# Designing an antibody Fv against acylphosphatase

The target is an acylphosphatase from Chitinophagaceae: MQKTVAITVRGKVQGVWFRRYTLEKAQQLLLTGTVRNTPDGDVAVVATGTEDQLADFIEWCWMGSPKSKVTSVTVEDKELQKFEGFEVVR

The starting Fv, numbered sequentially along each chain: VH: EVQLVESGPSLVKPSQTLSLTCSVTGDSITSGFWNWIRKFPGNKLEFMGYIYYFGNTNYKPSLKSRISITRDTSKNQYFLQLNSVTAEDTATYYCARLKLSGLGGPSGKDYWGQGTSVTVSS VL: DIQMTQTTSSLSASLGDGITISCRASQDIGKSLNWYQQKPDGTVKLLIYYASLLYSGVPSRFSGSGSGTDYSLTISNLEQEDIATYFCQQLKSLPWTFGGGTKLEIK

Computed backbone of the complex, before any changes:
Amino acid sequence: MQKTVAITVRGKVQGVWFRRYTLEKAQQLLLTGTVRNTPDGDVAVVATGTEDQLADFIEWCWMGSPKSKVTSVTVEDKELQKFEGFEVVR
Amino acid sequence: EVQLVESGPSLVKPSQTLSLTCSVTGDSITSGFWNWIRKFPGNKLEFMGYIYYFGNTNYKPSLKSRISITRDTSKNQYFLQLNSVTAEDTATYYCARLKLSGLGGPSGKDYWGQGTSVTVSS
Amino acid sequence: DIQMTQTTSSLSASLGDGITISCRASQDIGKSLNWYQQKPDGTVKLLIYYASLLYSGVPSRFSGSGSGTDYSLTISNLEQEDIATYFCQQLKSLPWTFGGGTKLEIK
């Protein structure tokens, strides 16, 4: 059963290849959706997958990329949204 | 079954370093987030920090100058060092893994040790 | 840091009663909140995660609710084994923080 969540990752998360590592992890977990940097210095993810896939992904978000320092991960349920794949946007 | 067991001295003198060990069985500390949390007299709980993937750490900022969390993956143990202790560091110390999200179902990923009482006194 | 406040530090109730324990956050924590039980012997167990989800092995007489800044733990049909101190914890942002605890005693 698939669901969609919006995830906001805060900390030292821009300029550290975070979005590139997010793309790789999402593809490994068979997630679809998007990842982007926000003007406020955060990383925003919209991801669709099963509950187990999303749980593994949220745990990964707390780890982040090798040079990142994650201090906050928040998750918001969204209406189911389908994507063709996972992509880095804007 | 995952078990966490704290060990170390129950009495430490002021200005010394408090050193504690968390021994973990039933799960590998090479993945996940492994915490130190303490409870003061009067029941106040304080997150101190954690160690996670590749030995990276995050510490509560107010402790950052005195705390070190390390691990020995071959023994499946992780450690707390707290330098320059005072009586205000008297507490019960817990090692723990915490449930970090509402996803992934209602079991696993939350484990606490029994706690070890440490008194800082001359 | 996000402060977590449990205004009631102790409660006394009878077997079979229901009680509600409140927890307030200093800012919106988006339901990133756990409830723990600490028994008198010091053992700590997770009861409720993500504000309202029951952890495995926890009796259904425990429930949680709330959103934004205001959260509650409800225990119905109190039993002797429920003598404990109950803590909330936010997990939105580091450092993670706990409420001051609410000690439950059975009259």

All structures and changes in binding here are a computer model's predictions, not measurements.

## Step 1: heavy Leu103→Asp, light Leu94→Ser

Problem: Heavy Leu103 in CDR-H3 rests against target Lys3, Glu51, Leu54, Ala55 and Ile58. Light Leu94 in CDR-L3 contacts target Trp62 and Thr71. Can both turn polar?

Solution: The variant scores far below the parent, here the starting design, and cannot be placed reliably. Losing both hydrophobic side chains probably costs too much.

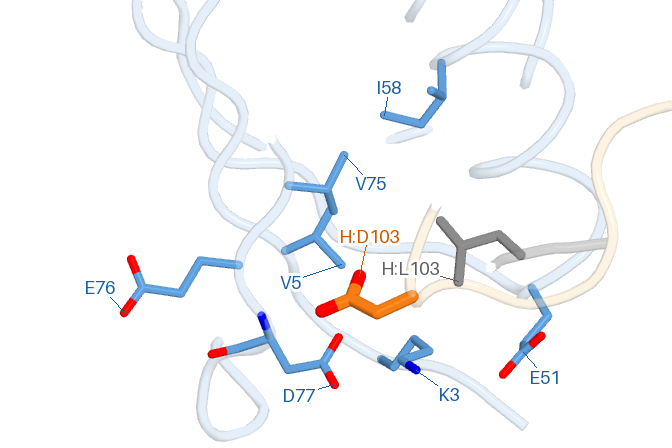
Heavy Leu103→Asp overlaid on the parent's pose near Lys3, Glu51 and Ile58, with the old side chain gray, the new orange and target residues blue. Throughout, dashed lines are the polar contacts of just the one model drawn; the text counts only contacts that most of the models share.

## Step 2: light Tyr50→Leu, light Leu94→Gly

Problem: Light Tyr50 in CDR-L2 hydrogen-bonds to the target's Val75 backbone. Light Leu94, besides its side-chain contacts, pairs backbones with target Thr71. What happens when both change?

Solution: Predicted affinity falls sharply, and no dependable pose emerges. Leucine lacks the hydroxyl, while glycine removes packing and may loosen the loop.

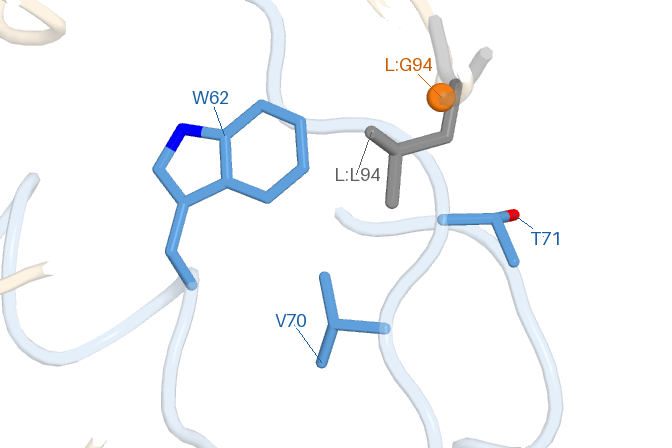
Light Leu94→Gly with target Trp62, Val70 and Thr71.

## Step 3: heavy Gly32→Glu, heavy Leu103→Trp

Problem: Heavy Gly32 in CDR-H1 grazes target Glu59, and heavy Leu103 covers the patch around target Ile58. How do larger residues fare?

Solution: They come out behind in the prediction. The tryptophan reaches target Val5 but leaves Leu54. The new glutamate sits near target Glu59, which loses its salt bridge to heavy Arg97. That loss may outweigh a new backbone bond from light Lys92 to target Val73.

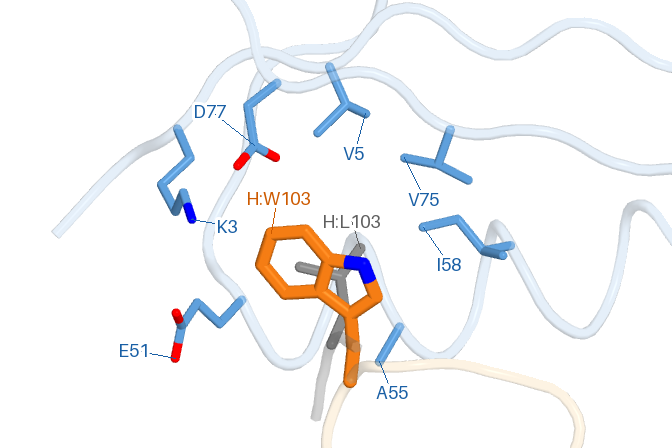
Heavy Leu103→Trp with target Lys3, Val5, Glu51, Ala55 and Ile58.

## Step 4: heavy Phe33→Trp, heavy Leu103→Asp

Problem: Heavy Phe33 lies against target Glu59, Trp62 and Met63, and heavy Leu103 against Ile58 and its neighbors. What do a bigger ring and an acid do?

Solution: The result is a much poorer predicted binder with an uncertain pose. As in step 1, aspartate probably suits neither the nonpolar patch nor nearby target Glu51, though it is never tested alone.

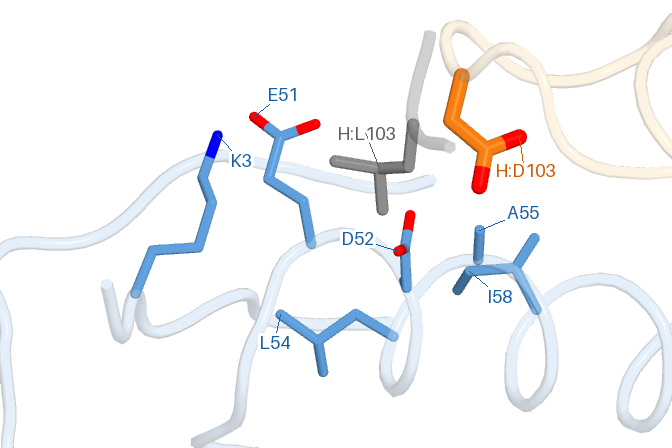
Heavy Leu103→Asp overlaid on the parent's pose near target Glu51, Leu54, Ala55 and Ile58.

## Step 5: heavy Leu103→Val, light Lys92→Tyr

Problem: Heavy Leu103 stretches from target Ile58 to Lys3. Light Lys92 in CDR-L3 touches target Thr74 and bonds to Ser72 through its backbone. How does this pair compare?

Solution: It scores below the parent. The valine keeps target Leu54, Ala55 and Ile58 but loses Lys3 and Glu51, while the tyrosine preserves the lysine's contacts. Light Leu94 slips off target Trp62 and Thr71, which may explain the drop.

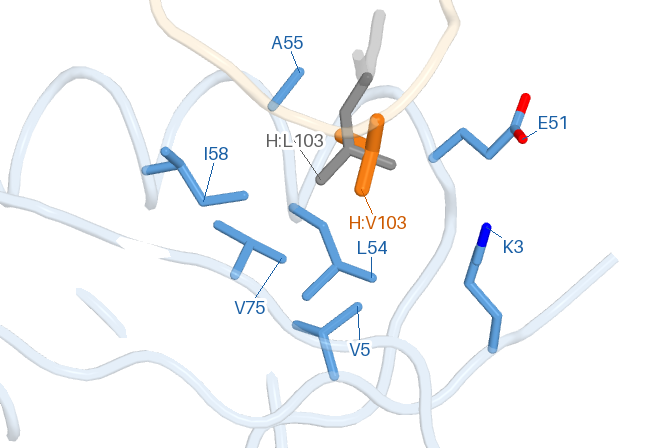
Heavy Leu103→Val with target Lys3, Glu51, Leu54, Ala55 and Ile58.

## Step 6: heavy Arg97→Ile, light Lys92→Arg

Problem: Heavy Arg97 in CDR-H3 forms a salt bridge with target Glu59, and light Lys92 sits by target Ser72 and Thr74. What follows from changing both?

Solution: Predicted affinity falls. The isoleucine makes no lasting contact, and light Arg92 brings its charge close to target Arg10. The lost bridge and the repulsion could both contribute.

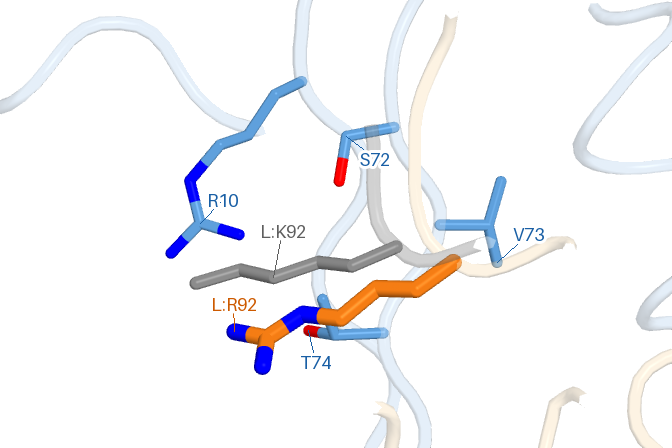
Light Lys92→Arg with target Arg10, Ser72 and Thr74.

## Step 7: heavy Leu100→Asn, light Lys92→Asp

Problem: Heavy Leu100 in CDR-H3 leans on target Trp62, and light Lys92 on target Thr74. Do short polar residues serve here?

Solution: The variant comes out far behind in the prediction. The aspartate hydrogen-bonds to Thr74 instead of packing against it, and the asparagine hardly reaches Trp62. The new bond apparently cannot repay the lost nonpolar contact.

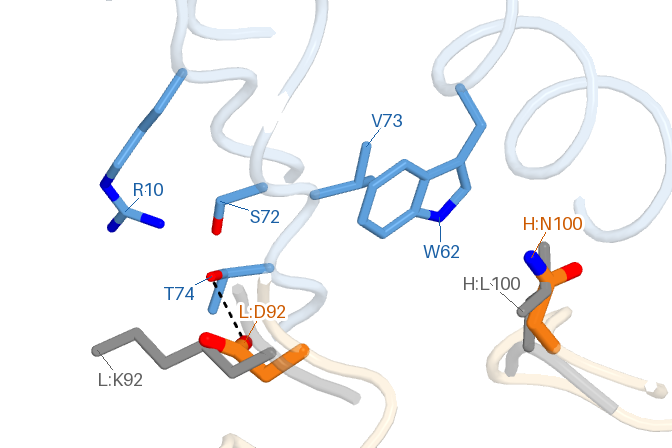
Light Lys92→Asp and heavy Leu100→Asn with target Trp62, Ser72 and Thr74.

## Step 8: heavy Asn58→Val, heavy Ser101→Phe

Problem: Heavy Asn58 in CDR-H2 hydrogen-bonds to target Lys69, while heavy Ser101 in CDR-H3 only brushes target Ile58. What if both become hydrophobic?

Solution: Predicted affinity drops steeply, leaving no trustworthy pose. Valine cannot make the side-chain bond, and phenylalanine may be too bulky.

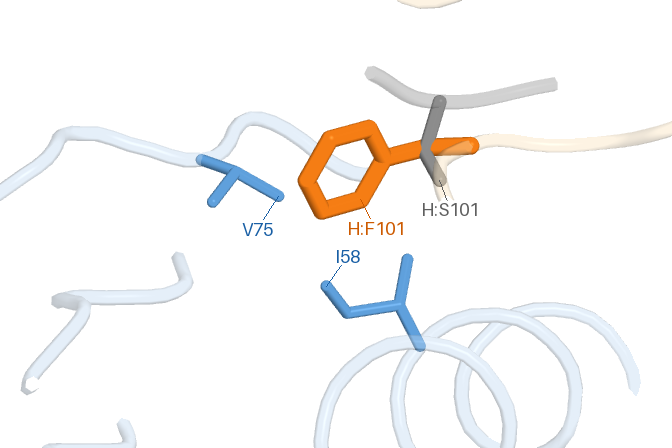
Heavy Ser101→Phe with target Ile58 and Val75.

## Step 9: heavy Tyr52→Ala, light Lys92→Tyr

Problem: Heavy Tyr52 in CDR-H2 contacts target Met63, and light Lys92 contacts target Ser72 and Thr74. What comes of removing one ring and adding another?

Solution: The variant scores above the parent and replaces it. Light Tyr92 keeps the lysine's contacts. The alanine has no steady partner, but heavy Tyr50 now bonds to the target's Trp62 backbone, heavy Tyr53 reaches Trp60, and heavy Phe54 reaches Met63. The smaller residue may let its neighbors settle closer.

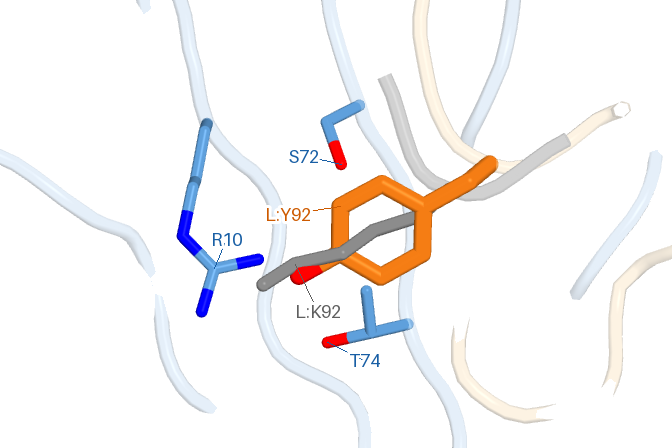
Light Lys92→Tyr with target Arg10, Ser72 and Thr74.

## Step 10: heavy Gly32→Asp, heavy Phe54→Pro

Problem: Heavy Gly32 skims target Glu59, and heavy Phe54 covers target Met63 and Pro66. Where do these replacements leave the design?

Solution: It scores about level with the parent, which stays. The proline loses the ring's contacts, the aspartate lies near like-charged Glu59, and heavy Tyr53 loses its packing. Heavy Leu103 regains target Leu54, but the contacts do not really explain the tie.

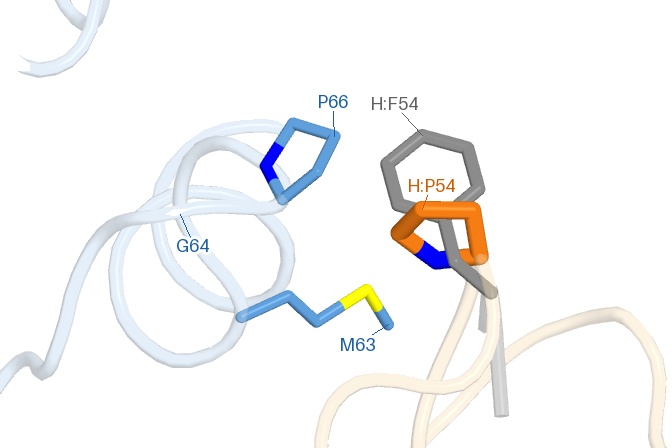
Heavy Phe54→Pro with target Met63, Gly64 and Pro66.

## Step 11: heavy Tyr53→Gly, heavy Gly104→Arg

Problem: Heavy Tyr53 hydrogen-bonds to target Glu59 and lies against Trp60 and Met63. Heavy Gly104 in CDR-H3 passes lightly over target Glu51, Asp52 and Ala55. How does this exchange fare?

Solution: It is a far poorer predicted binder. The new glycine scarcely meets Met63, the arginine forms no salt bridge, and heavy Lys109 loses one with target Asp56. Emptying heavy position 53 probably sacrifices useful contact.

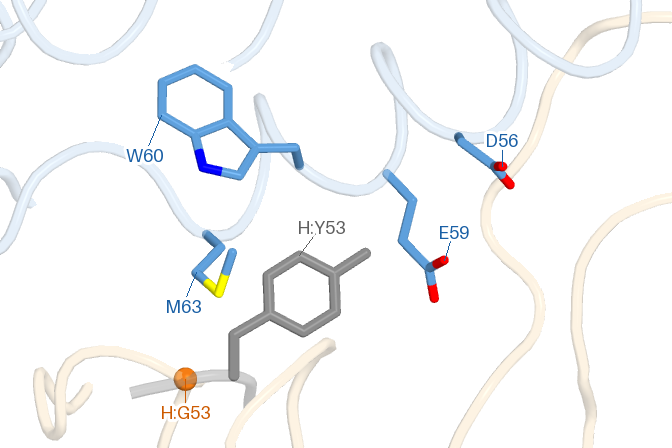
Heavy Tyr53→Gly with target Glu59, Trp60 and Met63.

## Step 12: heavy Phe33→Pro, heavy Leu103→Val

Problem: Heavy Phe33 touches target Glu59, Trp62 and Met63. Heavy Leu103 touches target Lys3, Glu51, Ala55 and Ile58. What happens when both shrink?

Solution: Predicted affinity rises, and this becomes the parent. The proline keeps Glu59 and Met63, the valine meets Glu51, Leu54 and Ile58, and heavy Phe54 shifts from Met63 to Ser65. Proline may stiffen CDR-H1. The same valine was in a losing pair in step 5, so context seems to matter.

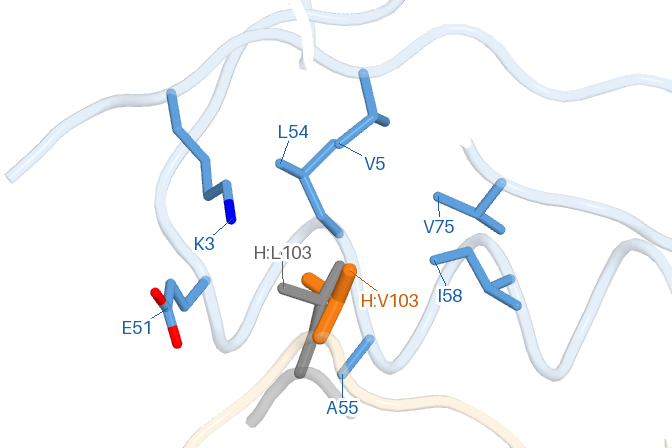
Heavy Leu103→Val with target Lys3, Glu51, Leu54 and Ile58.

## Step 13: heavy Ser31→Ala, heavy Leu98→Tyr

Problem: Heavy Ser31 in CDR-H1 and heavy Leu98 in CDR-H3 both graze target Glu59, and the serine also grazes Met63. Does replacing them matter?

Solution: Predicted affinity is essentially unchanged, and the parent stays. The alanine remains marginal and the tyrosine finds no stable contact, so both positions seem peripheral.

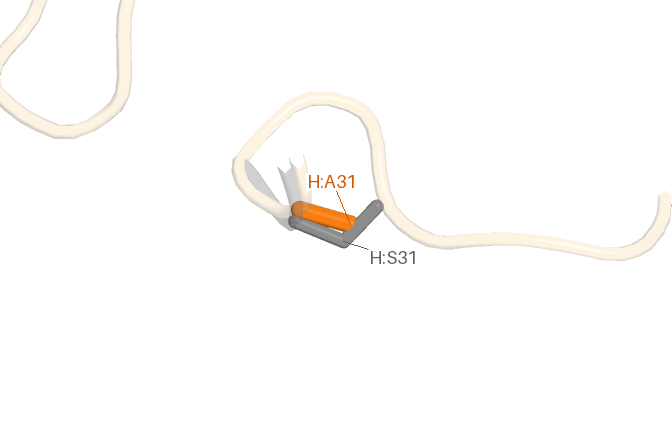
Heavy Ser31→Ala, with no target residue close enough to show.

## Step 14: heavy Leu100→Tyr, light Trp96→Gly

Problem: Heavy Leu100 and light Trp96 in CDR-L3 both press against target Trp62. What if one grows while the other loses its side chain?

Solution: The variant comes out behind in the prediction. The tyrosine keeps the contact, but the glycine offers none, probably leaving Trp62 less enclosed.

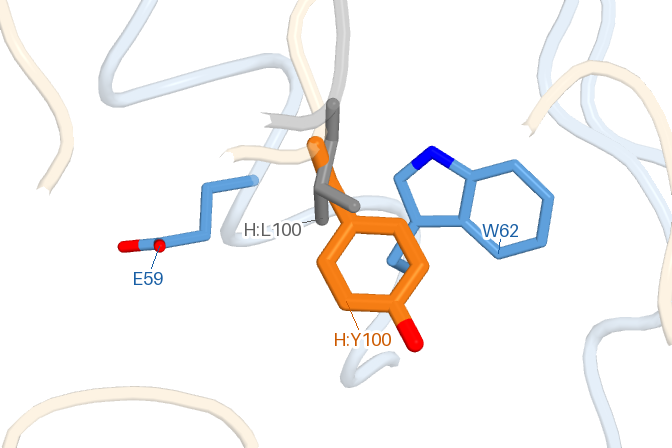
Heavy Leu100→Tyr with target Glu59 and Trp62.

## Step 15: heavy Gly32→Asn, heavy Ser101→Arg

Problem: Heavy Gly32 lies at the fringe of target Glu59 and Met63, and heavy Ser101 now rests on target Ile58. How do longer polar residues do?

Solution: They score below the parent. The asparagine hydrogen-bonds to Glu59, and the arginine forms a salt bridge with target Glu51. However, heavy Arg97 loses its bridge to Glu59 and heavy Tyr53 leaves Met63, so the new bonds seem to displace more useful contacts.

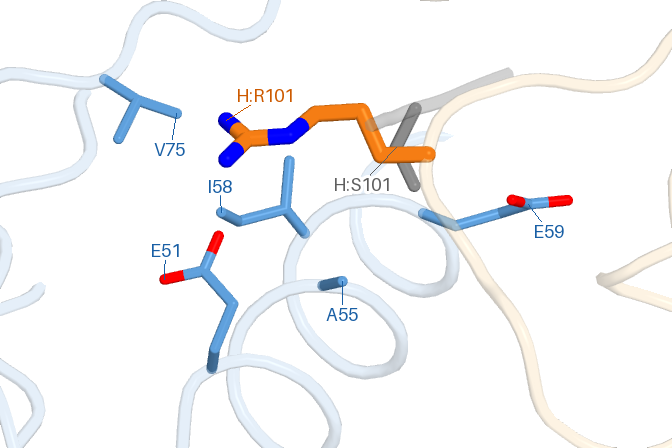
Heavy Ser101→Arg, with the parent overlaid on the new pose, near target Glu51, Ala55 and Ile58.

## Step 16: heavy Tyr53→Glu, heavy Lys109→Arg

Problem: Heavy Tyr53 touches target Met63, while heavy Lys109 in CDR-H3 has no steady partner in this parent. What do these replacements bring?

Solution: The variant is a better predicted binder and is carried forward. The glutamate keeps Met63 and hydrogen-bonds to target Trp60. The arginine lies over target Ala55 and forms salt bridges with Asp52, Asp56 and Glu59. Its broad charged group likely suits this acidic helix face, though neither replacement is tested alone.

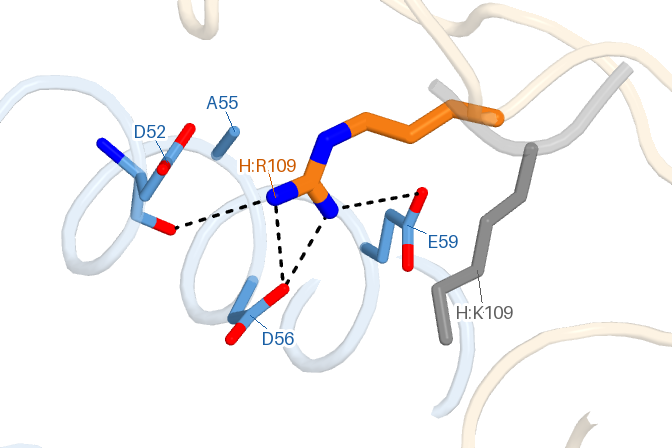
Heavy Lys109→Arg with target Asp52, Ala55, Asp56 and Glu59.

## The resulting design

Step 16 gives the best design, which scores far above the start and has a confidently predicted interface. It carries heavy Phe33→Pro, Tyr52→Ala, Tyr53→Glu, Leu103→Val and Lys109→Arg, plus light Lys92→Tyr.

Its sequence is: VH: EVQLVESGPSLVKPSQTLSLTCSVTGDSITSGPWNWIRKFPGNKLEFMGYIAEFGNTNYKPSLKSRISITRDTSKNQYFLQLNSVTAEDTATYYCARLKLSGVGGPSGRDYWGQGTSVTVSS VL: DIQMTQTTSSLSASLGDGITISCRASQDIGKSLNWYQQKPDGTVKLLIYYASLLYSGVPSRFSGSGSGTDYSLTISNLEQEDIATYFCQQLYSLPWTFGGGTKLEIK

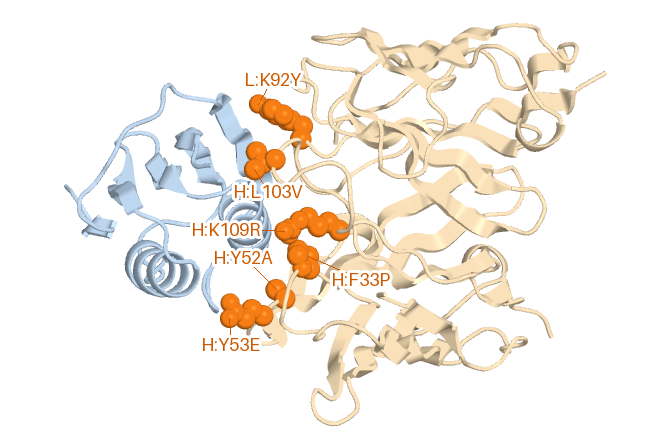
The final complex, with the target pale blue, the binder pale orange and changed side chains as orange spheres.

## What this target wants

The predictions favor arginines at heavy 97 and 109, facing the target's acidic Asp52, Asp56 and Glu59. They favor hydrophobic cover for target Trp62 from heavy Leu100, light Leu94 and light Trp96, and a modest aliphatic residue at heavy 103 against target Leu54, Ala55 and Ile58.

Around target Met63, the preferred design has compact residues at heavy 33 and 52, and a side chain at heavy 53 long enough to reach target Trp60. Light Tyr92 and Leu94 hold the target's Thr71 to Thr74 strand through packing and backbone bonds.

Because replacements came in pairs, individual blame is uncertain. Still, the predictions argue against aspartate at heavy 103, bulk at heavy 101, and glycine at heavy 53 or light 94 and 96. They also disfavor short polar residues beside target Trp62 and changes that break the bridge from heavy Arg97 to target Glu59.